# Designing a minibinder against Xenopus Baculoviral IAP repeat-containing protein 5.1-A

The target is Baculoviral IAP repeat-containing protein 5.1-A from Xenopus laevis.

Target sequence: MYSAKNRFVQAVQRLQDFKNMYDYDARLATFADWPFTENCKCTPESMAKAGFVHCPTENEPDVACCFFCLKELEGWEPDDDPWTEHSKRSANCGFLSLTKCVNDLTMEGFLRLEGDRIKSFYRKFSTVVLQYVEEEMTAATKRLLEYFSNQHHCSIDLDH

Starting minibinder: NSKETELEIKLFILLIKMFPLAMRLRELVSNGNYEEALEVYIELKKVLKEYKRVKRELEKAQQ

Folding the sequences together gives this model.
């Protein structure tokens, strides 16, 4: 439960922060400190083209995350092709499925794409979040009933 | 379809609302703030009930 909570909080932050990452130049700018620049397939340009944003930590300088499906990859090697690695690990990513540049979409087309980004997130995390919510309510029910029973609050109905 | 998308986005918004309420509930119970915890519990229960109602509507739209 502890790790699922942390992953959800991080993912929601990324979902909101990544709204601007439909822009290729915005994604490319995140790779200023990316370790692979020459003599490699996983250049900043190819990483950005594949939908990645650079998300380094102090101990992990090569962590990259897809702005759309939130898939996180690390352990990159010079011969890794970012598009190929992304599609292997997240075959149903809606960004990889586009046949047009994002800038060429109609307003309606873009709103549908953004809805798909949100739906993918919802489908990925909904079960874990609901399990957390129900577990916390169950634990709280026990404690609240004990406390208010001792206070003789007989009008409290925690089941509704 | 557009109805299914509308409902899934609504469910997502409800999840975002429920998660911090559940965290707040845990915190208040842990600190012995039971009067405030009851208020949060009631609000969380209302949101969860609405979530379940919308989820049933989504399941019908998917048939």
């Amino acid at each position: 439960m502890y790790s699922a909570k942390n992953r959800f909080v991080q993912a929601v932050q990324r979902l909101q922060d990544f709204k601007n990452m439909y822009d290729y130049d915005a994604r490319l700018a995140t790779f200023a400190d990316w370790p692979f620049t020459e003599n490699c397939k996983c250049t900043p340009e190819s990483m950005a083209k594949a939908g990645f944003v650079h998300c380094p930590t102090e101990n992990e300088p090569d962590v990259a995350c897809c702005f759309f499906c939130l898939k996180e990859l690390e352990g990159w090697e010079p011969d890794d092709d970012p598009w190929t690695e992304h599609s292997k690990r997240s075959a149903n990513c809606g960004f990889l499925s586009l046949t047009k540049c994002v800038n060429d979409l109609t307003m309606e087309g873009f709103l549908r794409l953004e809805g798909d980004r949100i739906k993918s997130f919802y489908r990925k995390f909904s079960t874990v979040v609901l399990q957390y919510v129900e577990e916390e309510m169950t634990a709280a029910t026990k404690r609240l009933l004990e406390y208010f029973s001792n206070q003789h609050h007989c009008s409290i109905d925690l089941d509704h | 379809n557009s109805k299914e998308t509308e409902l899934e986005i609504k469910l997502f918004i409800l999840l975002i609302k429920m998660f911090p309420l559940a965290m707040r509930l845990r915190e208040l119970v842990s600190n012995g703030n039971y009067e405030e915890a009851l208020e949060v519990y009631i609000e969380l229960k209302k949101v969860l009930k609405e979530y379940k109602r919308v989820k049933r509507e989504l399941e019908k739209a998917q048939q």

All structures and binding outcomes here are computed predictions, and none has been measured.

Round 1. The Y41M + K45F variant, set against the starting design, is predicted to bind equally well. Both positions, on the binder's second helix, give up hydrogen bonds: Tyr41's to the target's Thr141 and Leu158, and Lys45's to the backbone of Leu158 and Asp159. The greasy replacements still cover target Met137, which may compensate. The starting design remains the current lead.

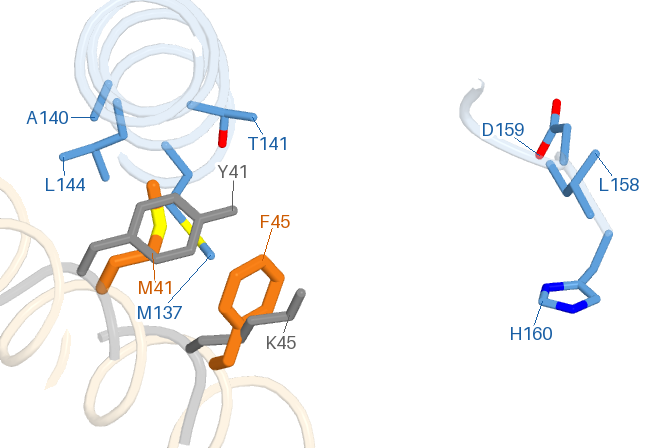
Y41M + K45F near target Met137, Thr141, Leu158 and Asp159, with old side chains gray, new ones orange and target residues blue. These views use one predicted model apiece and draw its polar contacts as dashes; some don't hold up in repeat predictions, and the text doesn't count them.

Round 2. Next comes M18L + Y34F, which helps predicted binding. Phe34 loses tyrosine's hydrogen bond to target Arg143 but still lies against Arg143, Leu144 and Tyr147, so the hydroxyl looks dispensable. On the first helix, Leu18 only grazes target Val133, where methionine packed. The contacts don't explain the gain, and neither mutation can be credited alone. This becomes the current lead.

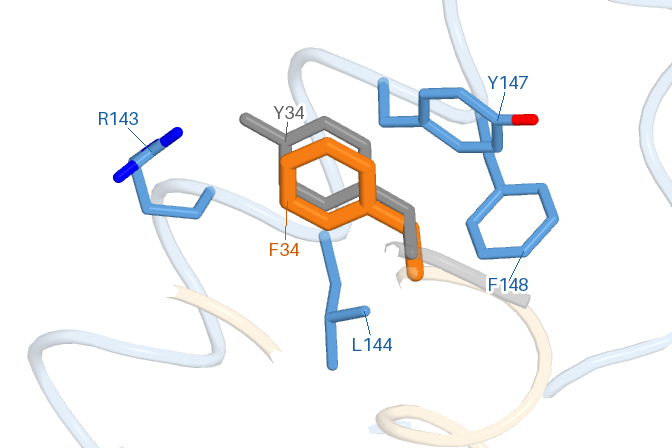
Y34F with target Arg143, Leu144, Tyr147 and Phe148.

Round 3. Here L25K + Y51R sharply lowers predicted binding. Lys25 forms a salt bridge with target Glu136 but abandons leucine's contact with Met137, while Arg51 loses tyrosine's packing and hydrogen bond with target Tyr122. Placing charges beside nonpolar surface may cost more than the bridge repays. The pair is dropped.

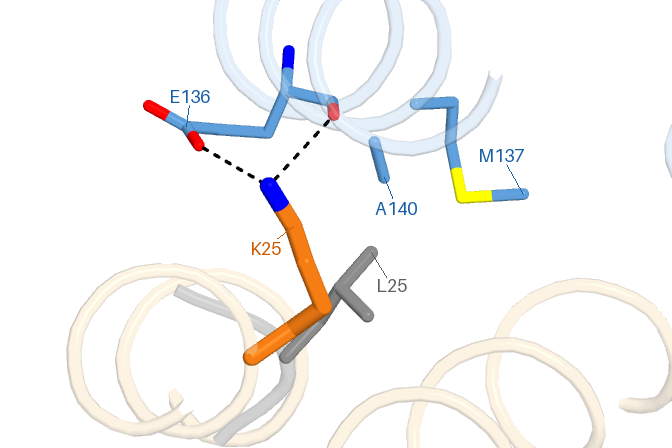
L25K with target Glu136, Met137 and Ala140.

Round 4. The L11F variant, set against the current lead, is a weaker binder in the model. The ring still meets target Tyr122 and adds Ser126, but the binder's Thr5 loses its hold on target Lys119, and its Glu8 loses a salt bridge to Arg123. The extra bulk may displace this end of the first helix. Leu11 stays.

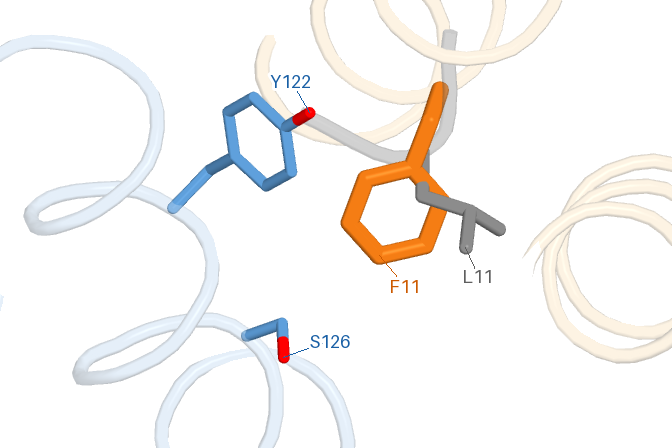
L11F with target Tyr122 and Ser126.

Round 5. Testing K45H shows that it neither helps nor hurts predicted binding. Histidine keeps lysine's contact with target Met137 but misses the tail from Leu158 to His160, and the binder's Tyr41 also lets go of Leu158. As in round 1, gripping that tail seems optional. The current lead is unchanged.

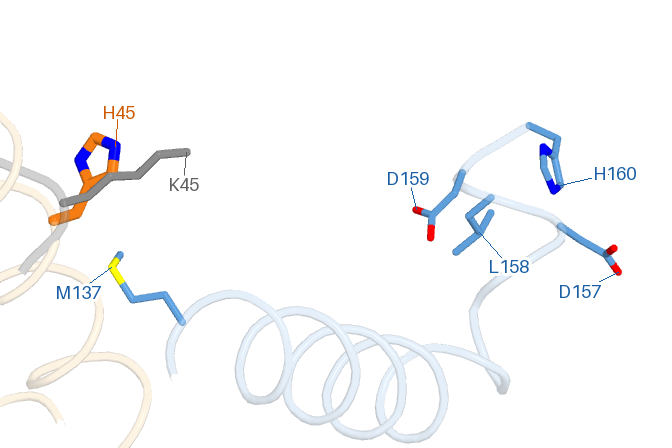
K45H with target Met137 and the tail from Asp157 to His160.

Round 6. Here F19K + A37N brings a steep fall in predicted binding. Phe19 sat among the target's Lys5, Phe8, Val9, Val129 and Tyr132, and lysine retains only Phe8 and Tyr132. Asn37 presses on target Leu144, which alanine merely brushed. Both put polar groups against greasy surface, so either could be responsible, and neither is kept.

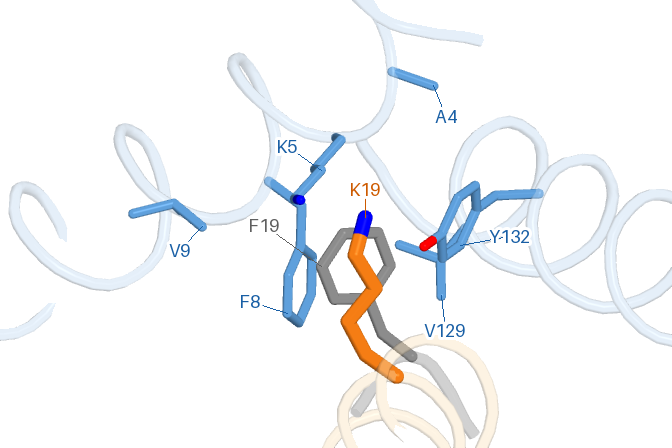
F19K with target Lys5, Phe8, Val9, Val129 and Tyr132.

Round 7. The L15K + L48F variant is predicted to be a much weaker binder than the current lead. Lys15 keeps target Ser126 but loses leucine's packing on Val129. Phe48 pushes against target Leu130, Val133, Glu134 and Met137, where leucine made only glancing contact. A buried charge, a crowding ring or both may be to blame, and the pair is discarded.

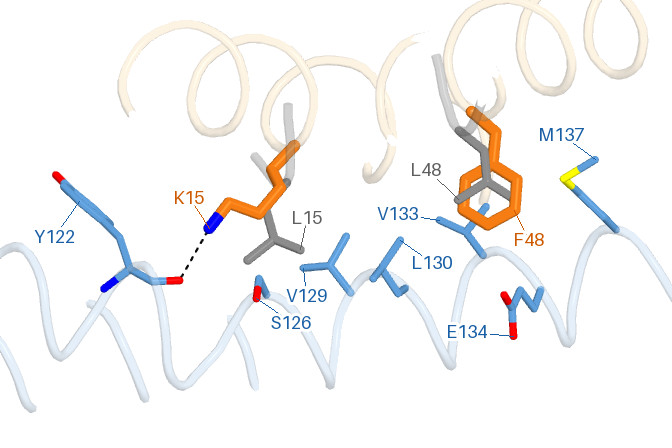
L15K + L48F with target Ser126, Val129, Leu130, Val133, Glu134 and Met137.

Round 8. We come to E8F + F34L, which neither helps nor hurts computed binding. The binder's new Phe8 trades a salt bridge with target Arg123 for packing on Ile118 and Tyr122. Leu34 meets the same target residues as phenylalanine, suggesting that this position needs no aromatic ring. The current lead stands.

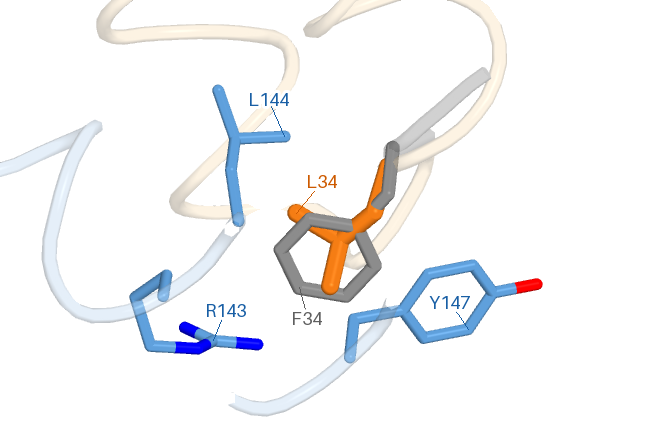
F34L with target Arg143, Leu144 and Tyr147.

Round 9. Here E35L keeps predicted binding steady. Leucine rests on target Phe148 just as glutamate did, near the start of the binder's second helix. A greasier side chain finds no new partner, so Glu35 stays.

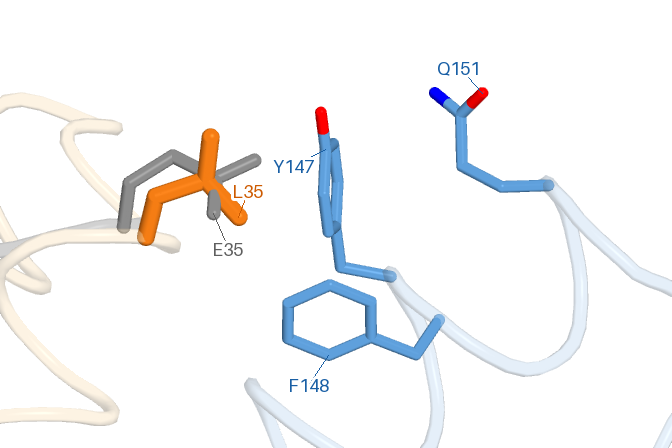
E35L with target Tyr147, Phe148 and Gln151.

Round 10. The E8L + Y51D variant is modelled as equivalent to the current lead. Leu8 gives up the bridge to target Arg123 and gains Tyr122, while Asp51 loses Tyr122 and scarcely reaches Leu130. The changes may offset each other, but Tyr51 does not appear essential, which shifts suspicion in round 3 toward Lys25. Neither mutation is carried forward.

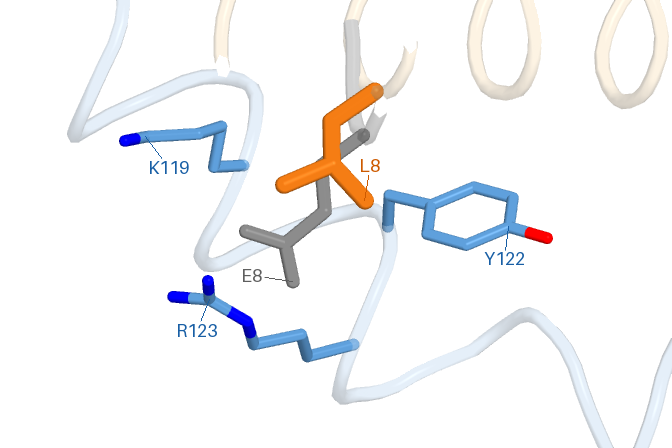
E8L with target Lys119, Tyr122 and Arg123.

Round 11. The next pair, F12E + L15N, hurts predicted binding. The binder's Phe12 nestled among the target's Leu15, Ile118 and Phe121, whereas glutamate turns to Lys119 and a salt bridge with Arg123. Asn15 swaps target Ser126 and Val129 for Tyr122. Lost hydrophobic burial is the likely cost, and both are rejected.

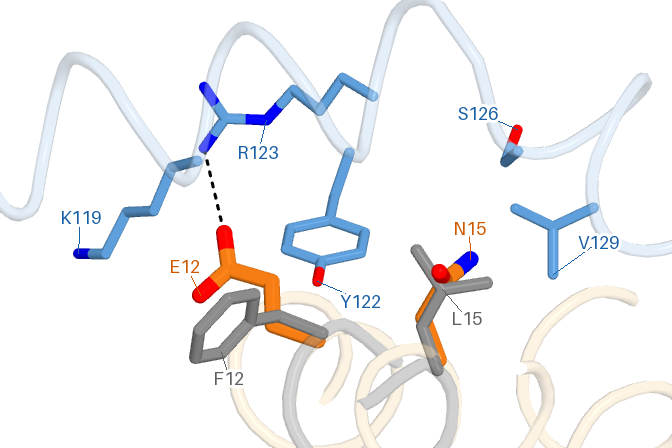
F12E + L15N, with the old binder laid onto the new pose, near target Lys119, Tyr122, Arg123, Ser126 and Val129.

Round 12. Here L38Q + Y51L lowers predicted binding. Gln38 keeps target Phe148 but loses leucine's contacts with Leu144 and Ile156, and Leu51 keeps target Leu130 but loses Tyr122. Since round 10 tolerates losing Tyr51, a polar amide in a greasy patch is a plausible, unproven cause. The current lead holds.

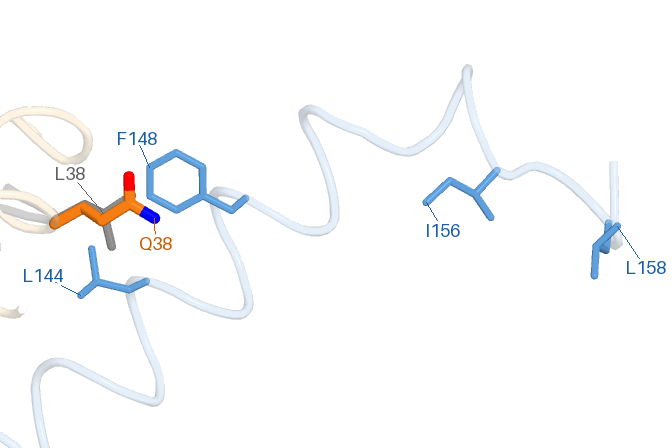
L38Q with target Leu144, Phe148, Ile156 and Leu158.

Round 13. The E8F + R26Q variant is expected to bind about as well as the current lead. The binder's Phe8 again exchanges the Arg123 bridge for packing on target Ile118 and Tyr122. Gln26 still touches target Glu136 but cannot form arginine's salt bridge. Neither ion pair seems critical, and the variant is set aside.

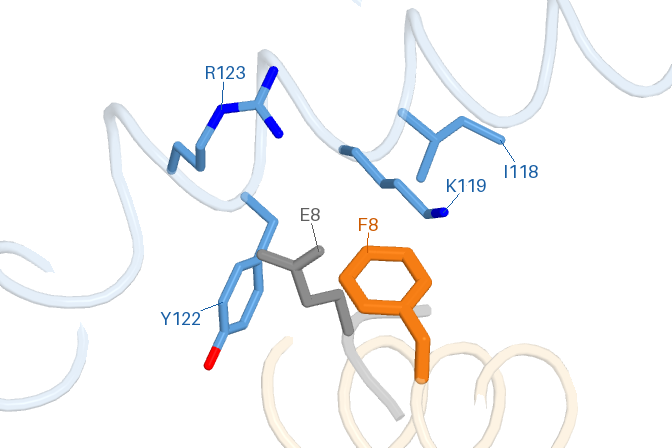
E8F with target Ile118, Lys119, Tyr122 and Arg123.

Round 14. Trying L11F + M23F hurts modelled binding. Phe11 moves off target Tyr122 onto Ser126, and Phe23 keeps methionine's contact with target Lys5 but loses Tyr132. L11F is already unfavorable alone, so this says little about position 23. Both are dropped.

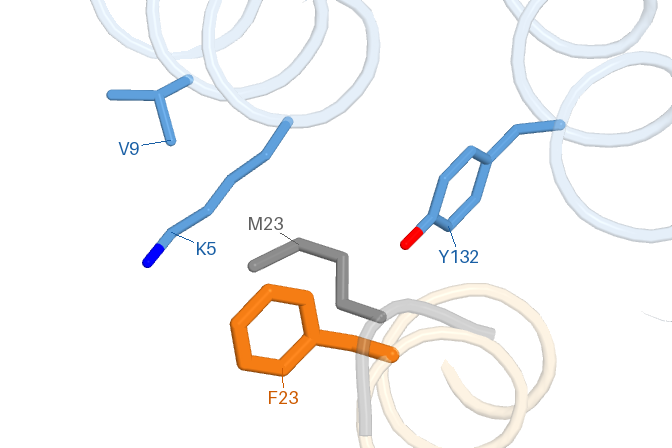
M23F with target Lys5, Val9 and Tyr132.

Round 15. Here L11E lowers predicted binding. Leucine packed on target Tyr122, but glutamate finds no lasting partner, and the binder's Thr5 and Glu8 slip off target Lys119. Together with round 4, this suggests that position 11 suits a medium-sized nonpolar side chain. Leu11 is retained.

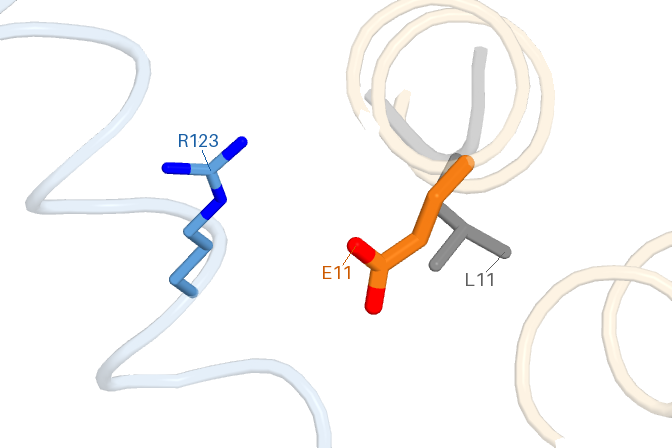
L11E near target Arg123, with the old binder laid onto the new pose.

Round 16. The F19I variant, set against the current lead, is predicted to be a stronger binder. Isoleucine keeps target Phe8 and Val129 while giving up Lys5, Val9 and Tyr132. Nearby, the binder's Ile16 now reaches target Leu15, and its Met23 shifts onto target Phe8. A compact branched group may let the helix settle better while staying nonpolar, unlike the earlier lysine. This becomes the current lead.

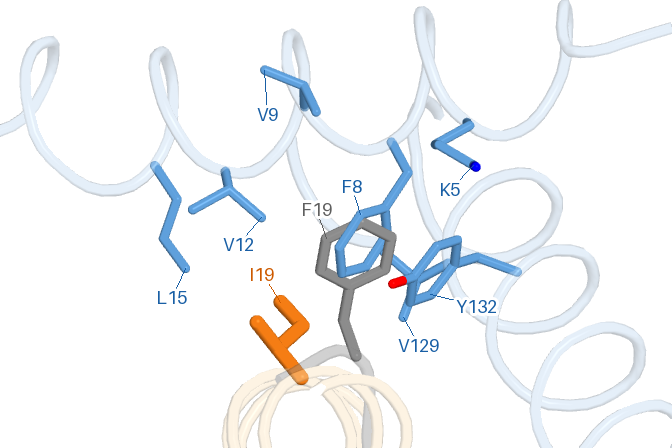
F19I with target Lys5, Phe8, Val9, Val129 and Tyr132.

Round 17. Next is L38A + K45R, which neither helps nor hurts predicted binding. Ala38 loses target Leu144 but keeps Phe148. Arg45 keeps target Met137 and His160 without lysine's hydrogen bonds to the tail. Position 38 apparently tolerates shrinking, so any penalty from glutamine there more likely reflects polarity than lost contact. The current lead stays.

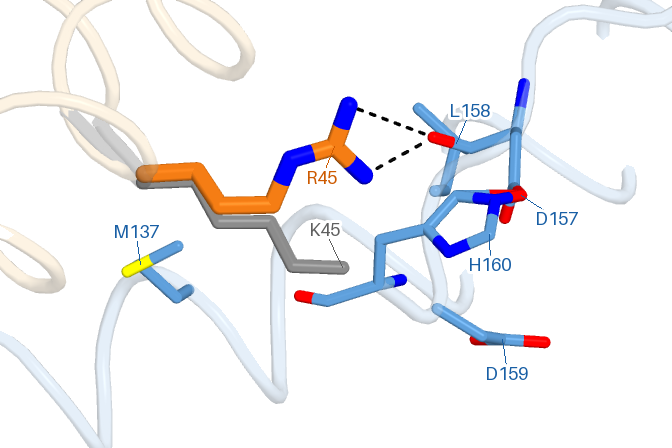
K45R with target Met137, Leu158, Asp159 and His160.

Round 18. Here E6M + M23I raises predicted binding. Position 6 has no persistent target contact before or after, and Ile23 rests on target Phe8 as methionine did. The binder's Leu15 regains target Tyr122, but that also happens in variants that fare worse, so the contacts leave the gain unexplained. Both mutations enter the current lead.

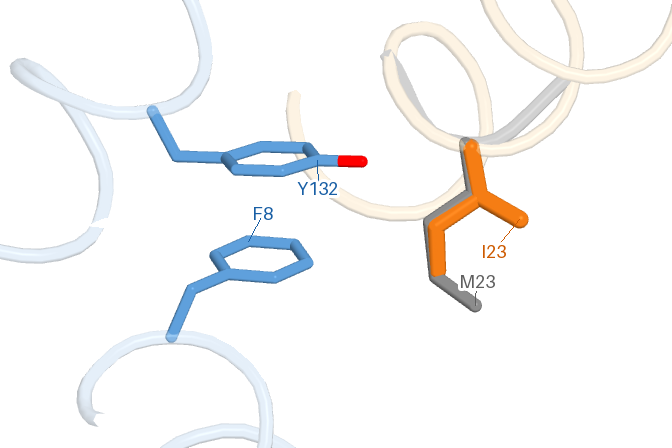
M23I with target Phe8 and Tyr132.

Round 19. The L38F variant is computed to be an equivalent binder to the current lead. The ring keeps target Phe148 and exchanges Leu144 for Ile156 and Leu158. Nonpolar side chains of quite different sizes seem to fit here, and Leu38 stays.

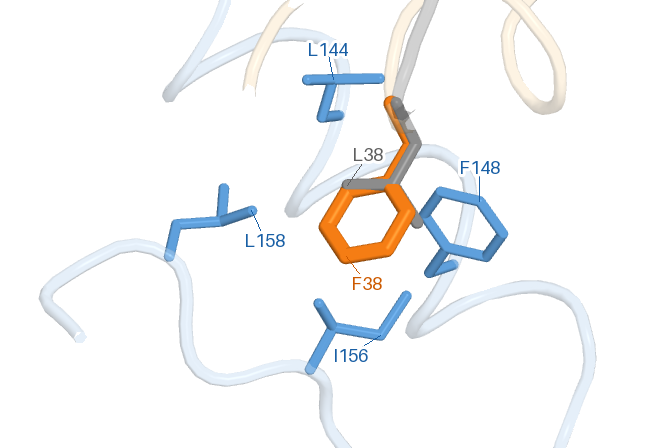
L38F with target Leu144, Phe148, Ile156 and Leu158.

The best design is the one from round 18, carrying E6M + M18L + F19I + M23I + Y34F. It is predicted to bind far better than the starting design, with a confidently modelled interface.

Final minibinder: NSKETMLEIKLFILLIKLIPLAIRLRELVSNGNFEEALEVYIELKKVLKEYKRVKRELEKAQQ

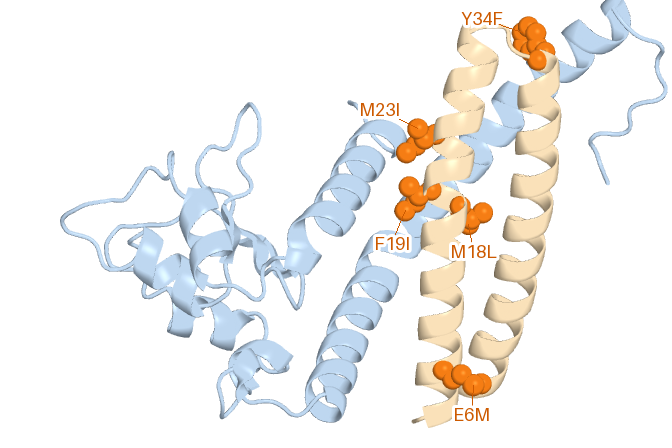
The final complex, with the target pale blue, the binder pale orange and side chains that differ from the start shown as orange spheres.

The predictions favor a binder that lays a nonpolar stripe along the target's long helix. On the binder's first helix, that means leucine at 11 against target Tyr122, phenylalanine at 12 against Ile118 and Phe121, leucine at 15 against Val129, compact isoleucine at 19 against Phe8 and Val129, and leucine at 25 against Met137 and Ala140. Isoleucine at 23 extends the cover over target Phe8. The evidence is cleanest for 11 and 19, where mutations are tested alone.

On the second helix, the predictions accept phenylalanine or leucine at 34, against target Arg143, Leu144 and Tyr147, and a nonpolar residue, small or large, at 38 beside Phe148. Binder positions 8, 26, 35, 41 and 45 are more forgiving, and the salt bridges and hydrogen bonds among them appear replaceable.

What the predictions disfavor is a charged or polar group in the greasy stripe, even one that gains a salt bridge, along with an aromatic ring at 11 and possibly at 48.